The target is a subtilisin inhibitor domain-containing protein from Nonomuraea. The site in question combines a helix bearing alanine, serine, methionine and arginine side chains with neighbouring strands and loops and part of a second helix.

Target sequence: MRTVDAQPTSTSTPTPTPTPSLAGPGTVCGEAEAANGSPAAVAVARGRADCAEALRVLRTYYRPKTAKQGSAGVATVAGWECASNSAAESMRTGRLTSCRKDGVTIVADVIP

Starting nanobody: EVQLVESGGGLVQPGGSLRLSCAASGRTSRVEVTGWFRQAPGKGRELVASIDVGSGDTYYPDSVEGRFTISRDNAKRMVYLQMNSLRAEDTAVYYCAAIKMISEYEQAKYWGQGTQVTVSS

Structure prediction before any mutation:
């Protein structure tokens, strides 16, 4: 995956339409239903990612049939390497799950 | 189903002390961490103490370290927060929280209803 600047899609375009550009760190892409049905905020933590892809990855990760290994629930989803935090880490950070691909990190965070 | 009920909140003068209690009931097996959060008016919830059930390791943010102490009594299914040297900025609703492991990696988080602590002269 190449490191990209924001695509040159039209900062000068007058129409405020959704742009299919990559989202940067801090962007909240939407929600996924974490295990037990609890909502989690899906966000970009590092690098730039397509929000629709980030949502698909974390929603797929949380499907019961997605095979996960170990206490960290390690899984590869669409080329992303995902793992979940321990209970102690989640309580301290609010972060449930991180997925990484090519230096990009997307996350699922607790919604208080 | 884990139920958490806080008690011990109240009005206290600056420099004073309070001890908060959290009674846990229900299906508390596999609860792996408990903690205390607080929420002042107009602010988000802030972790102020946590304790790992297995190891006993504790965590405190800088804002309360040295003043607050979390502890557990496993036999009574109680978690305590001892708050010393209280300041006006400690005024908040305090919530007990627990994280239970539902499976090897899946978590469920539970909250109490909150107890008000007011530090005022």
């Amino acid at each position: 995956m190449r490191t990209v600047d924001a695509q040159p899609t039209s900062t000068s375009t007058p129409t405020p339409t959704p742009t299919p550009s990559l989202a940067g760190p801090g962007t909240v892409c939407g929600e996924a239903e974490a295990a037990n049905g609890s909502p989690a905020a899906v966000a970009v933590a590092r690098g730039r990612a397509d929000c629709a892809e980030a949502l698909r990855v974390l929603r797929t990760y949380y499907r019961p049939k997605t095979a996960k290994q170990g206490s960290a629930g390690v899984a590869t989803v669409a080329g992303w390497e995902c793992a979940s935090n321990s209970a102690a880490e989640s309580m301290r950070t609010g972060r449930l799950t991180s997925c990484r691909k090519d230096g990009v990190t997307i996350v699922a965070d607790v919604i208080p | 189903e884990v139920q958490l009920v806080e008690s011990g909140g109240g009005l206290v003068q600056p420099g004073g002390s309070l001890r908060l209690s959290c009674a846990a009931s229900g299906r508390t097996s596999r609860v792996e961490v408990t903690g205390w959060f607080r929420q002042a008016p107009g602010k988000g919830r802030e972790l102020v103490a946590s304790i790992d059930v297995g190891s006993g390791d504790t965590y405190y943010p800088d804002s309360v370290e040295g003043r607050f102490t979390i502890s557990r009594d496993n036999a009574k299914r109680m978690v305590y927060l001892q708050m010393n040297s209280l300041r006006a900025e400690d005024t908040a609703v305090y919530y007990c929280a627990a994280i239970k492991m539902i499976s090897e990696y899946e978590q469920a988080k539970y909250w109490g209803q909150g107890t008000q602590v007011t530090v005022s002269s």

Structures and outcomes here all came from computation, with nothing measured at the bench. Numbering is sequential along each chain rather than by an antibody scheme, and residues are the binder's unless marked as the target's.

At the start, V33, F37, L47, S50 and I99 gathered around target M91 on the first helix, while CDR3 reached across to target A35, N36 and the loop around S71. Each design was built on the baseline, meaning the best design up to that point.

## Design 1: Y59→F

Y59 in CDR2 rested against target R92. The Y59→F variant's predicted binding roughly paralleled the baseline's, and tyrosine stayed. Phenylalanine kept the same contact, which suggests that the ring did the packing and the hydroxyl added little.

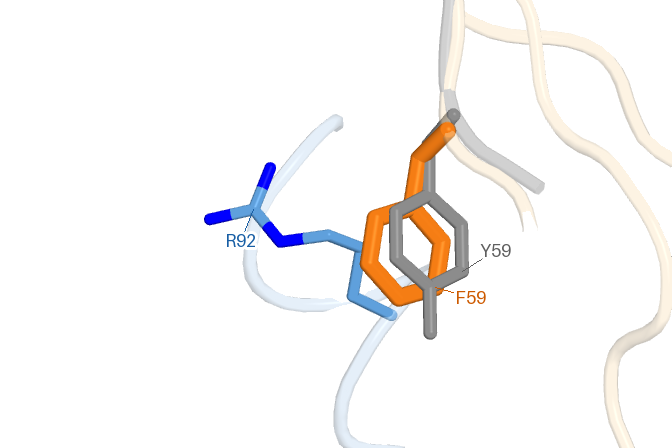
Y59→F beside target R92, with the old side chain gray, the new one orange and the target blue. The close-ups each come from a single predicted structure, whose polar contacts are dashed; only those that persist from model to model count as bonds in the text.

## Design 2: D52→T and I102→Y

D52 in CDR2 only grazed target A88, and I102 in CDR3 lay against target N36. The variant's modelled grip was tighter than before, so both changes entered the baseline.

T52 still hardly reached target A88, but Y102 packed against target A35 and N36 and hydrogen-bonded to the latter. Elsewhere, Y110 also bonded to target N36, A97 met target M91 and Q107 met target L96, while E104 left target G70. Tyrosine offers both a flat face and a polar group, a plausible match for an asparagine, though this pair alone couldn't assign the credit.

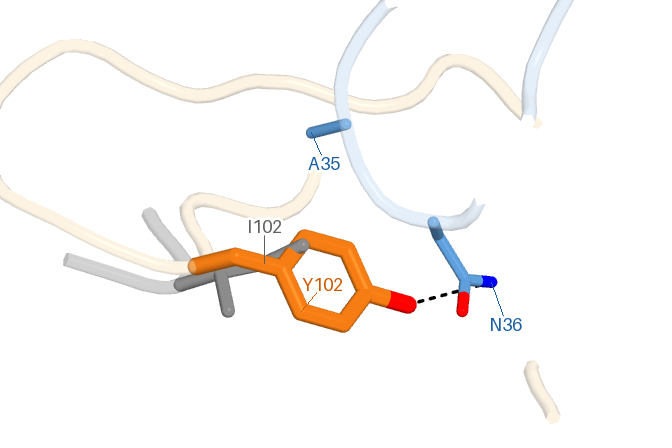
I102→Y beside target A35 and N36.

## Design 3: A108→Y

A108 in CDR3 lightly brushed target A35, N36 and S38. For A108→Y, we'd expect binding far weaker than the baseline's, and alanine stayed. No reliable pose emerged, so there were no new contacts to read. My guess is that the ring had no room so close to the target.

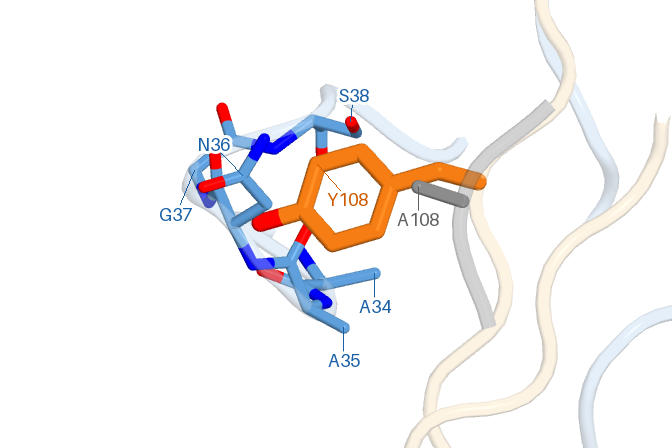
A108→Y laid onto the earlier design's pose, with target A34 through S38.

## Design 4: I99→M

I99 in CDR3 sat against target A87, S90 and M91. Relative to the baseline, predicted binding improved, and I99→M was carried forward.

M99 packed only against target M91, and Y110 lost its hydrogen bond to target N36, so the contacts don't explain the gain. Possibly a flexible, unbranched side chain settled against the helix more easily than a β-branched one.

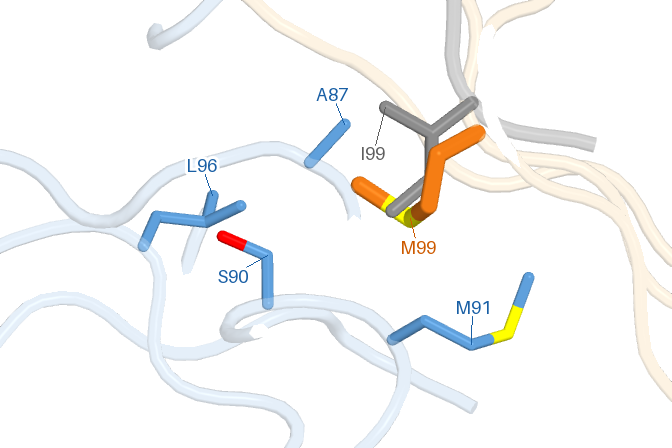
I99→M with target A87, S90, M91 and L96.

## Design 5: E106→Y

E106 in CDR3 touched target A35. In predicted binding, the E106→Y variant underperformed the baseline and was dropped.

Y106 kept that contact, packed against target Y62 and hydrogen-bonded to its backbone. Neighbouring Y105 also reached target A72 and bonded to the backbone of target G70. These additions leave the decline unexplained, a useful reminder that more contacts needn't mean a better interface.

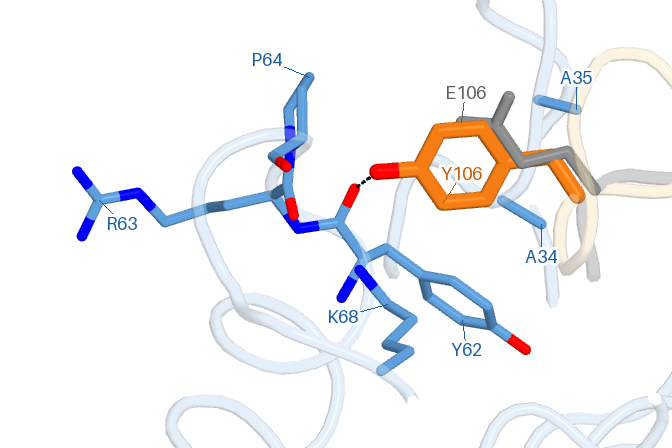
E106→Y with target A35, Y62 and nearby residues.

## Design 6: Y59→N and Y102→I

Y59 leaned on target R92, and Y102 on target A35 and N36. The variant's predicted grip was far looser than before, and both tyrosines stayed. It couldn't be placed on the target with confidence. Removing rings from two parts of the interface may have cost too much packing, but the separate effects weren't resolved.

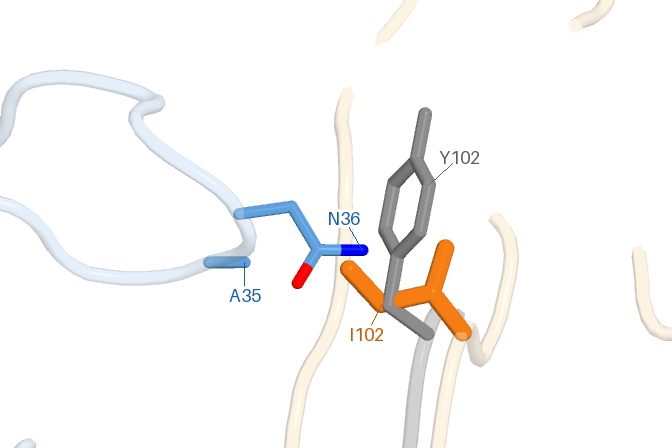
Y102→I beside target A35 and N36.

## Design 7: Q107→M

Q107 in CDR3 hydrogen-bonded to target S90 and the backbone of target N85, and touched target L96. For Q107→M, expected binding was weaker than the baseline's, so glutamine stayed.

M107 packed against target S86, A87 and L96 but made neither bond. Y105 gained contacts with target G70 and S71, including a backbone hydrogen bond to the former. The added contacts apparently couldn't replace an amide with polar partners in reach.

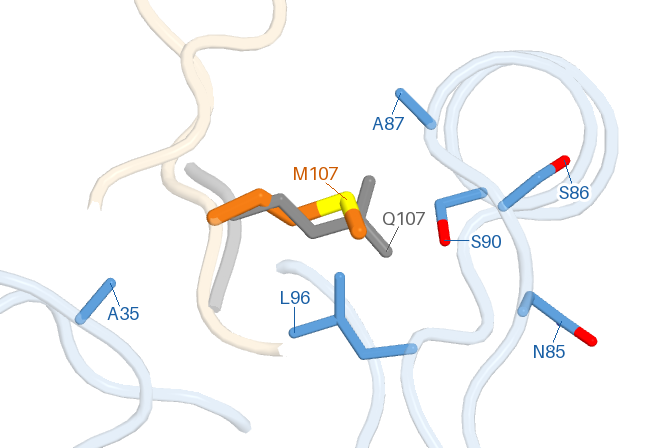
Q107→M with target N85, S86, A87, S90 and L96.

## Design 8: S50→Y

In this baseline, S50 in CDR2 made only glancing contact with target M91. With S50→Y, computed binding improved, and this became the baseline.

Y50 lay against target A88, M91 and R92. The ring probably filled space along the helix that serine left empty, where a methyl group, a methionine and the aliphatic stem of an arginine all offer good surfaces for an aromatic.

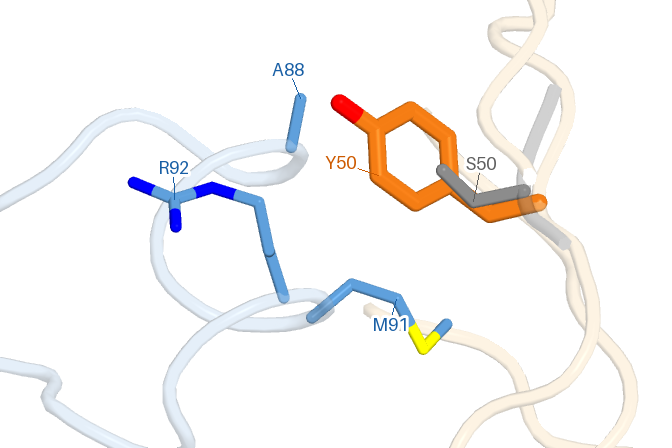
S50→Y with target A88, M91 and R92.

## Design 9: Y59→F and Y110→H

Y59 contacted target R92, while Y110 in CDR3 just skimmed target N36. The pair underperformed the baseline in modelled binding and wasn't kept.

F59 held on to target R92, but H110 had no consistent partner, and M101 lost its contact with target A87. Since Y59→F was about neutral in design 1, I'd suspect Y110→H, although that earlier comparison came before Y50 joined the packing at target R92.

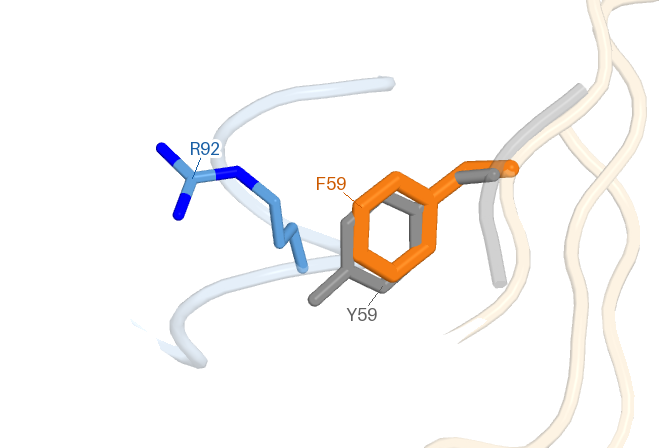
Y59→F next to target R92.

## Design 10: Y105→Q and Q107→W

Y105 in CDR3 lay against target K68, and Q107 bonded to target N85 and S90 while touching target L96. The computed grip was much looser than before, and neither change was kept.

Q105 bonded to the backbone of target G70 and touched target S71 and G73, but left target K68. W107 kept a backbone bond to target N85 and met target S86 and A87, but lost target S90 and L96. M101 also came off target A87. The bulky indole may have displaced the loop, though either change could have contributed.

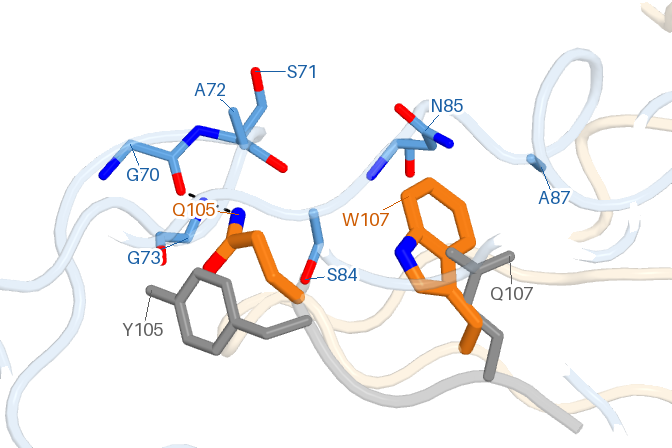
Y105→Q and Q107→W with target G70 through G73, S84, N85 and A87.

## Design 11: A98→E and M99→I

A98 in CDR3 was at the edge of contact with target M91, and M99 packed against it. We'd expect this variant to bind far more weakly than the baseline, so it was set aside.

It had no dependable pose. Isoleucine at 99 had allowed one earlier, which casts suspicion on placing a charged glutamate beside a nonpolar patch, but A98→E was never tried alone.

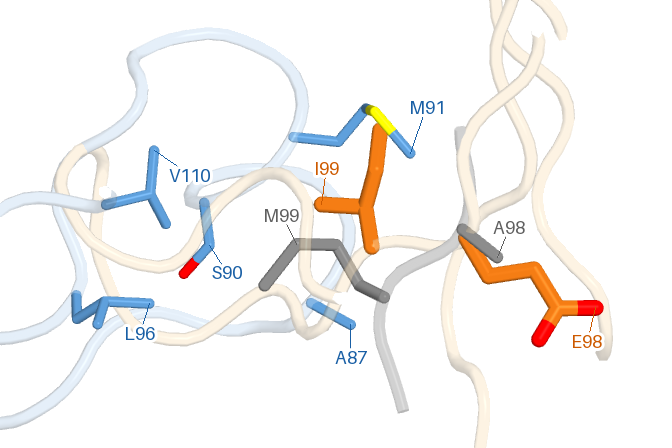
A98→E and M99→I laid onto the earlier design's pose, with target A87, S90, M91, L96 and V110.

## Design 12: Y102→I

Y102 covered target A35 and N36 and hydrogen-bonded to the asparagine. Relative to the baseline, predicted binding deteriorated with Y102→I, and tyrosine stayed.

I102 kept only the packing against target N36, and M101 lost target A87. New backbone bonds from Y105 to target G70 and E106 to target A35 didn't compensate, nor did Q107 reaching target A87. Because T52 remained, this reversal supports a real contribution from the tyrosine in design 2.

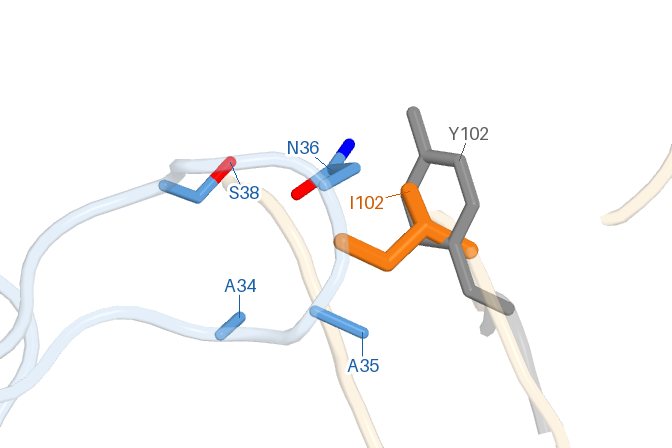
Y102→I with target A34, A35, N36 and S38.

## Design 13: G35→L and Y105→W

G35 in CDR1 scarcely reached target M91, and Y105 rested on target K68. Predicted binding fell far short of the baseline's, and both changes were discarded. The pose was too uncertain to interpret. Both changes added bulk, so crowding is plausible, but it can't be pinned on either position.

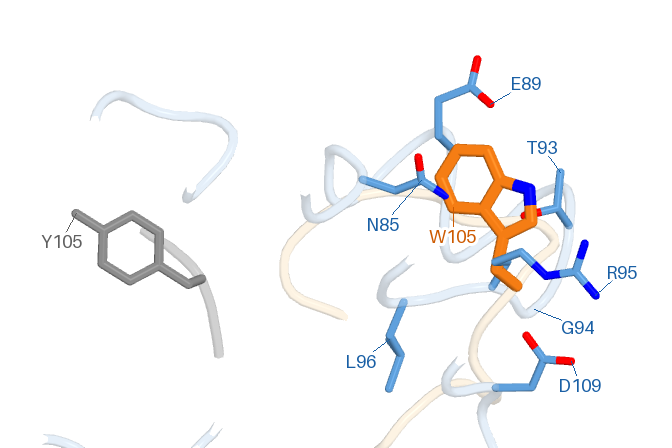
Y105→W laid onto the earlier design's pose, with target residues including N85, E89, R95 and L96.

## Design 14: Q107→M

With Y50 now in the baseline, Q107 still bonded to target N85 and S90 and touched target L96. The Q107→M variant's modelled grip was far looser than before, so glutamine stayed.

As in design 7, methionine packed against target S86, A87 and L96 without either hydrogen bond. This time M101 also lost target A87, which may have added to the cost.

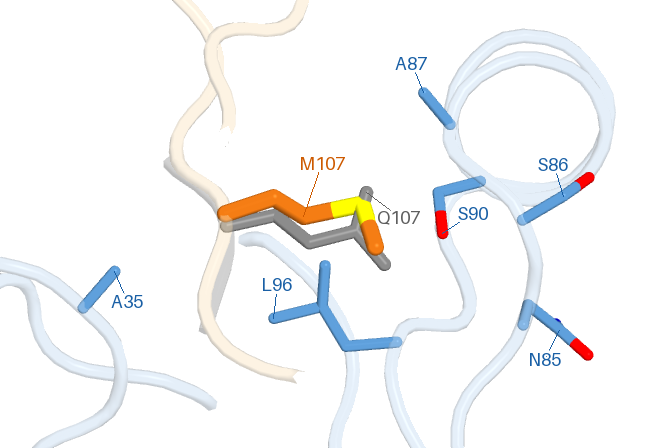
Q107→M among target N85, S86, A87, S90 and L96.

## Design 15: V33→I and Q107→N

V33 in CDR1 sat against target A87 and M91, while Q107 bridged target N85 and S90. Expected binding for this pair was much weaker than the baseline's, and it was dropped.

No trustworthy pose was found. Asparagine keeps the amide but is a carbon shorter and may not have reached its partners, while isoleucine may have crowded the helix. Neither idea was tested separately.

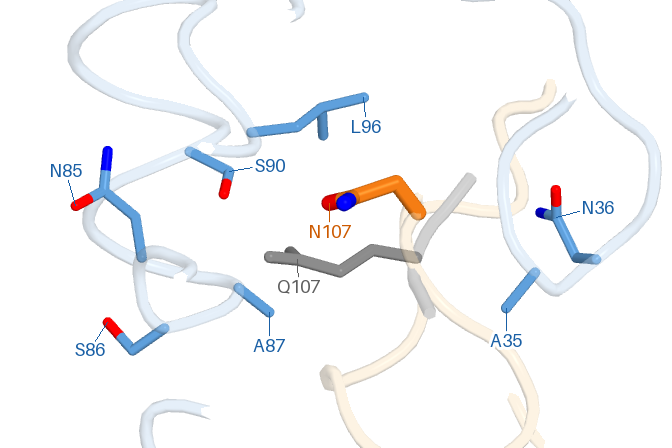
Q107→N with target N85, S90, L96 and their neighbours.

## Design 16: M101→I

M101 in CDR3 packed against target A87. With M101→I, computed binding deteriorated relative to the baseline, so methionine stayed.

I101 only grazed target A87, although Y105 picked up target G70 and S71, bonding to the glycine's backbone. The shorter, branched side chain probably lacked the reach, despite being hydrophobic too.

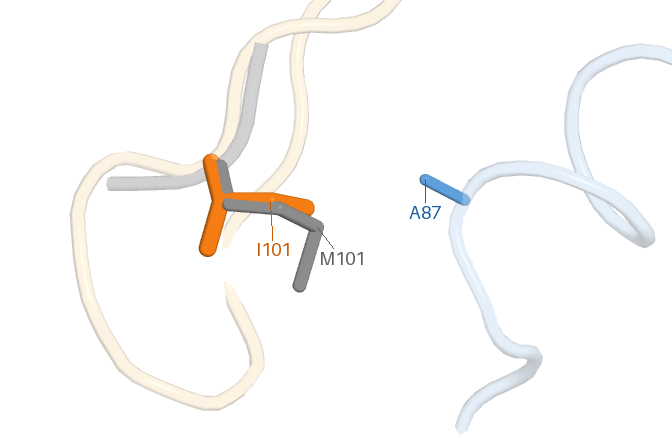
M101→I beside target A87.

## Design 17: Y102→Q

Y102 lay over target A35 and N36, with a hydrogen bond to the latter. The Y102→Q variant underperformed the baseline by a wide margin in predicted binding and wasn't kept.

Q102 hardly touched either residue, and M101 lost target A87, while Y105 gained contacts with target G70 and A72. Together with Y102→I, this suggests that neither a polar nor an aliphatic side chain readily replaces the ring's broad surface and reach.

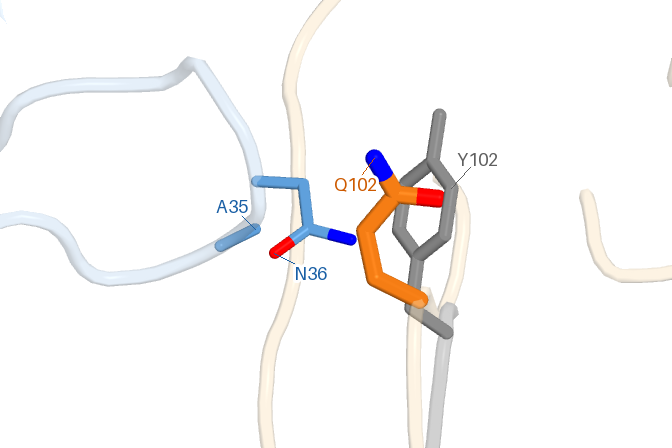
Y102→Q beside target A35 and N36.

## Design 18: M99→D

M99 rested against target M91. The M99→D variant's predicted grip was far looser than before, and methionine stayed.

The complex couldn't be modelled with confidence. Both isoleucine and methionine had been accommodated here, so the likely problem was burying a short, charged side chain against a largely nonpolar surface.

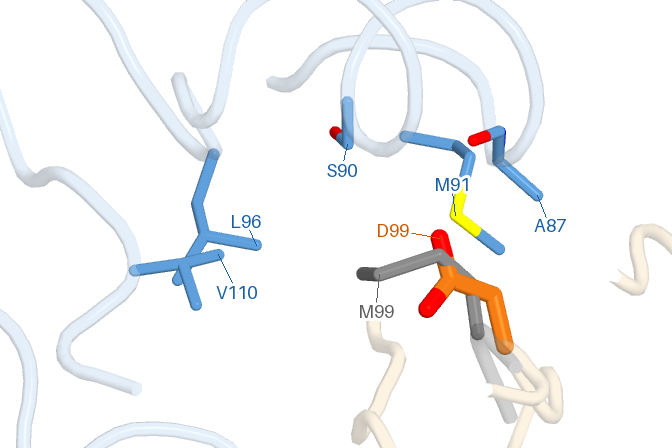
M99→D with target A87, S90, M91, L96 and V110.

## Design 19: K109→M

K109 in CDR3 touched target V110. For K109→M, we'd expect stronger binding than the baseline's, and the change was kept.

M109 retained target V110 and added target M91. M99 gained target S90 and L96, and L47 met target M91 as A97 left it. Methionine has much of lysine's length without its charge, which probably let this nonpolar cluster close up.

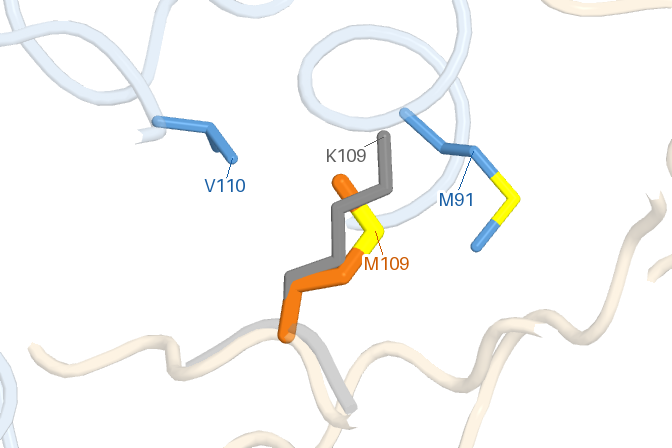
K109→M with target M91 and V110.

## What this target wants

Design 19 was the best overall, carrying S50→Y, D52→T, I99→M, I102→Y and K109→M. Its predicted binding was far better than the starting nanobody's, and its interface was modelled with confidence.

Final sequence: EVQLVESGGGLVQPGGSLRLSCAASGRTSRVEVTGWFRQAPGKGRELVAYITVGSGDTYYPDSVEGRFTISRDNAKRMVYLQMNSLRAEDTAVYYCAAMKMYSEYEQAMYWGQGTQVTVSS

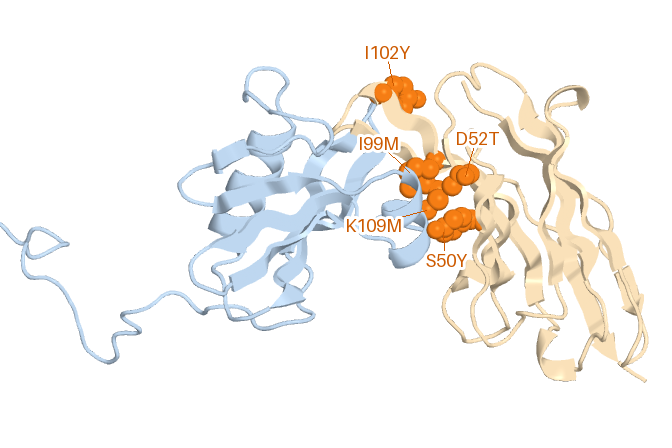
The whole final complex, with the target pale blue, the binder pale orange and side chains that differ from the start as orange spheres.

The predictions favored a nonpolar cradle around target M91, formed by V33, F37, L47, M99 and M109, with M101 reaching target A87. Methionine did better than isoleucine at 99 and 101 and better than lysine at 109. Along the same helix, tyrosine at 50 covered target A88 and R92, while either tyrosine or phenylalanine served at 59 in the starting design.

They also favored two particular hydrogen-bonding residues: glutamine at 107 for target S90 and the backbone of target N85, and tyrosine at 102 for target N36. Around these, E104 and Y105 met the target's K68 to G73 loop, and framework R45 and W111 touched target P112. Their individual importance wasn't established, nor was that of T52.

On these predictions, I'd avoid acidic residues near target M91, large rings at 106 or 108, and replacements for Q107 or Y102. I also wouldn't chase contacts for their own sake, since a hydrogen bond from Y105 to target G70 appeared repeatedly in designs predicted to bind less well.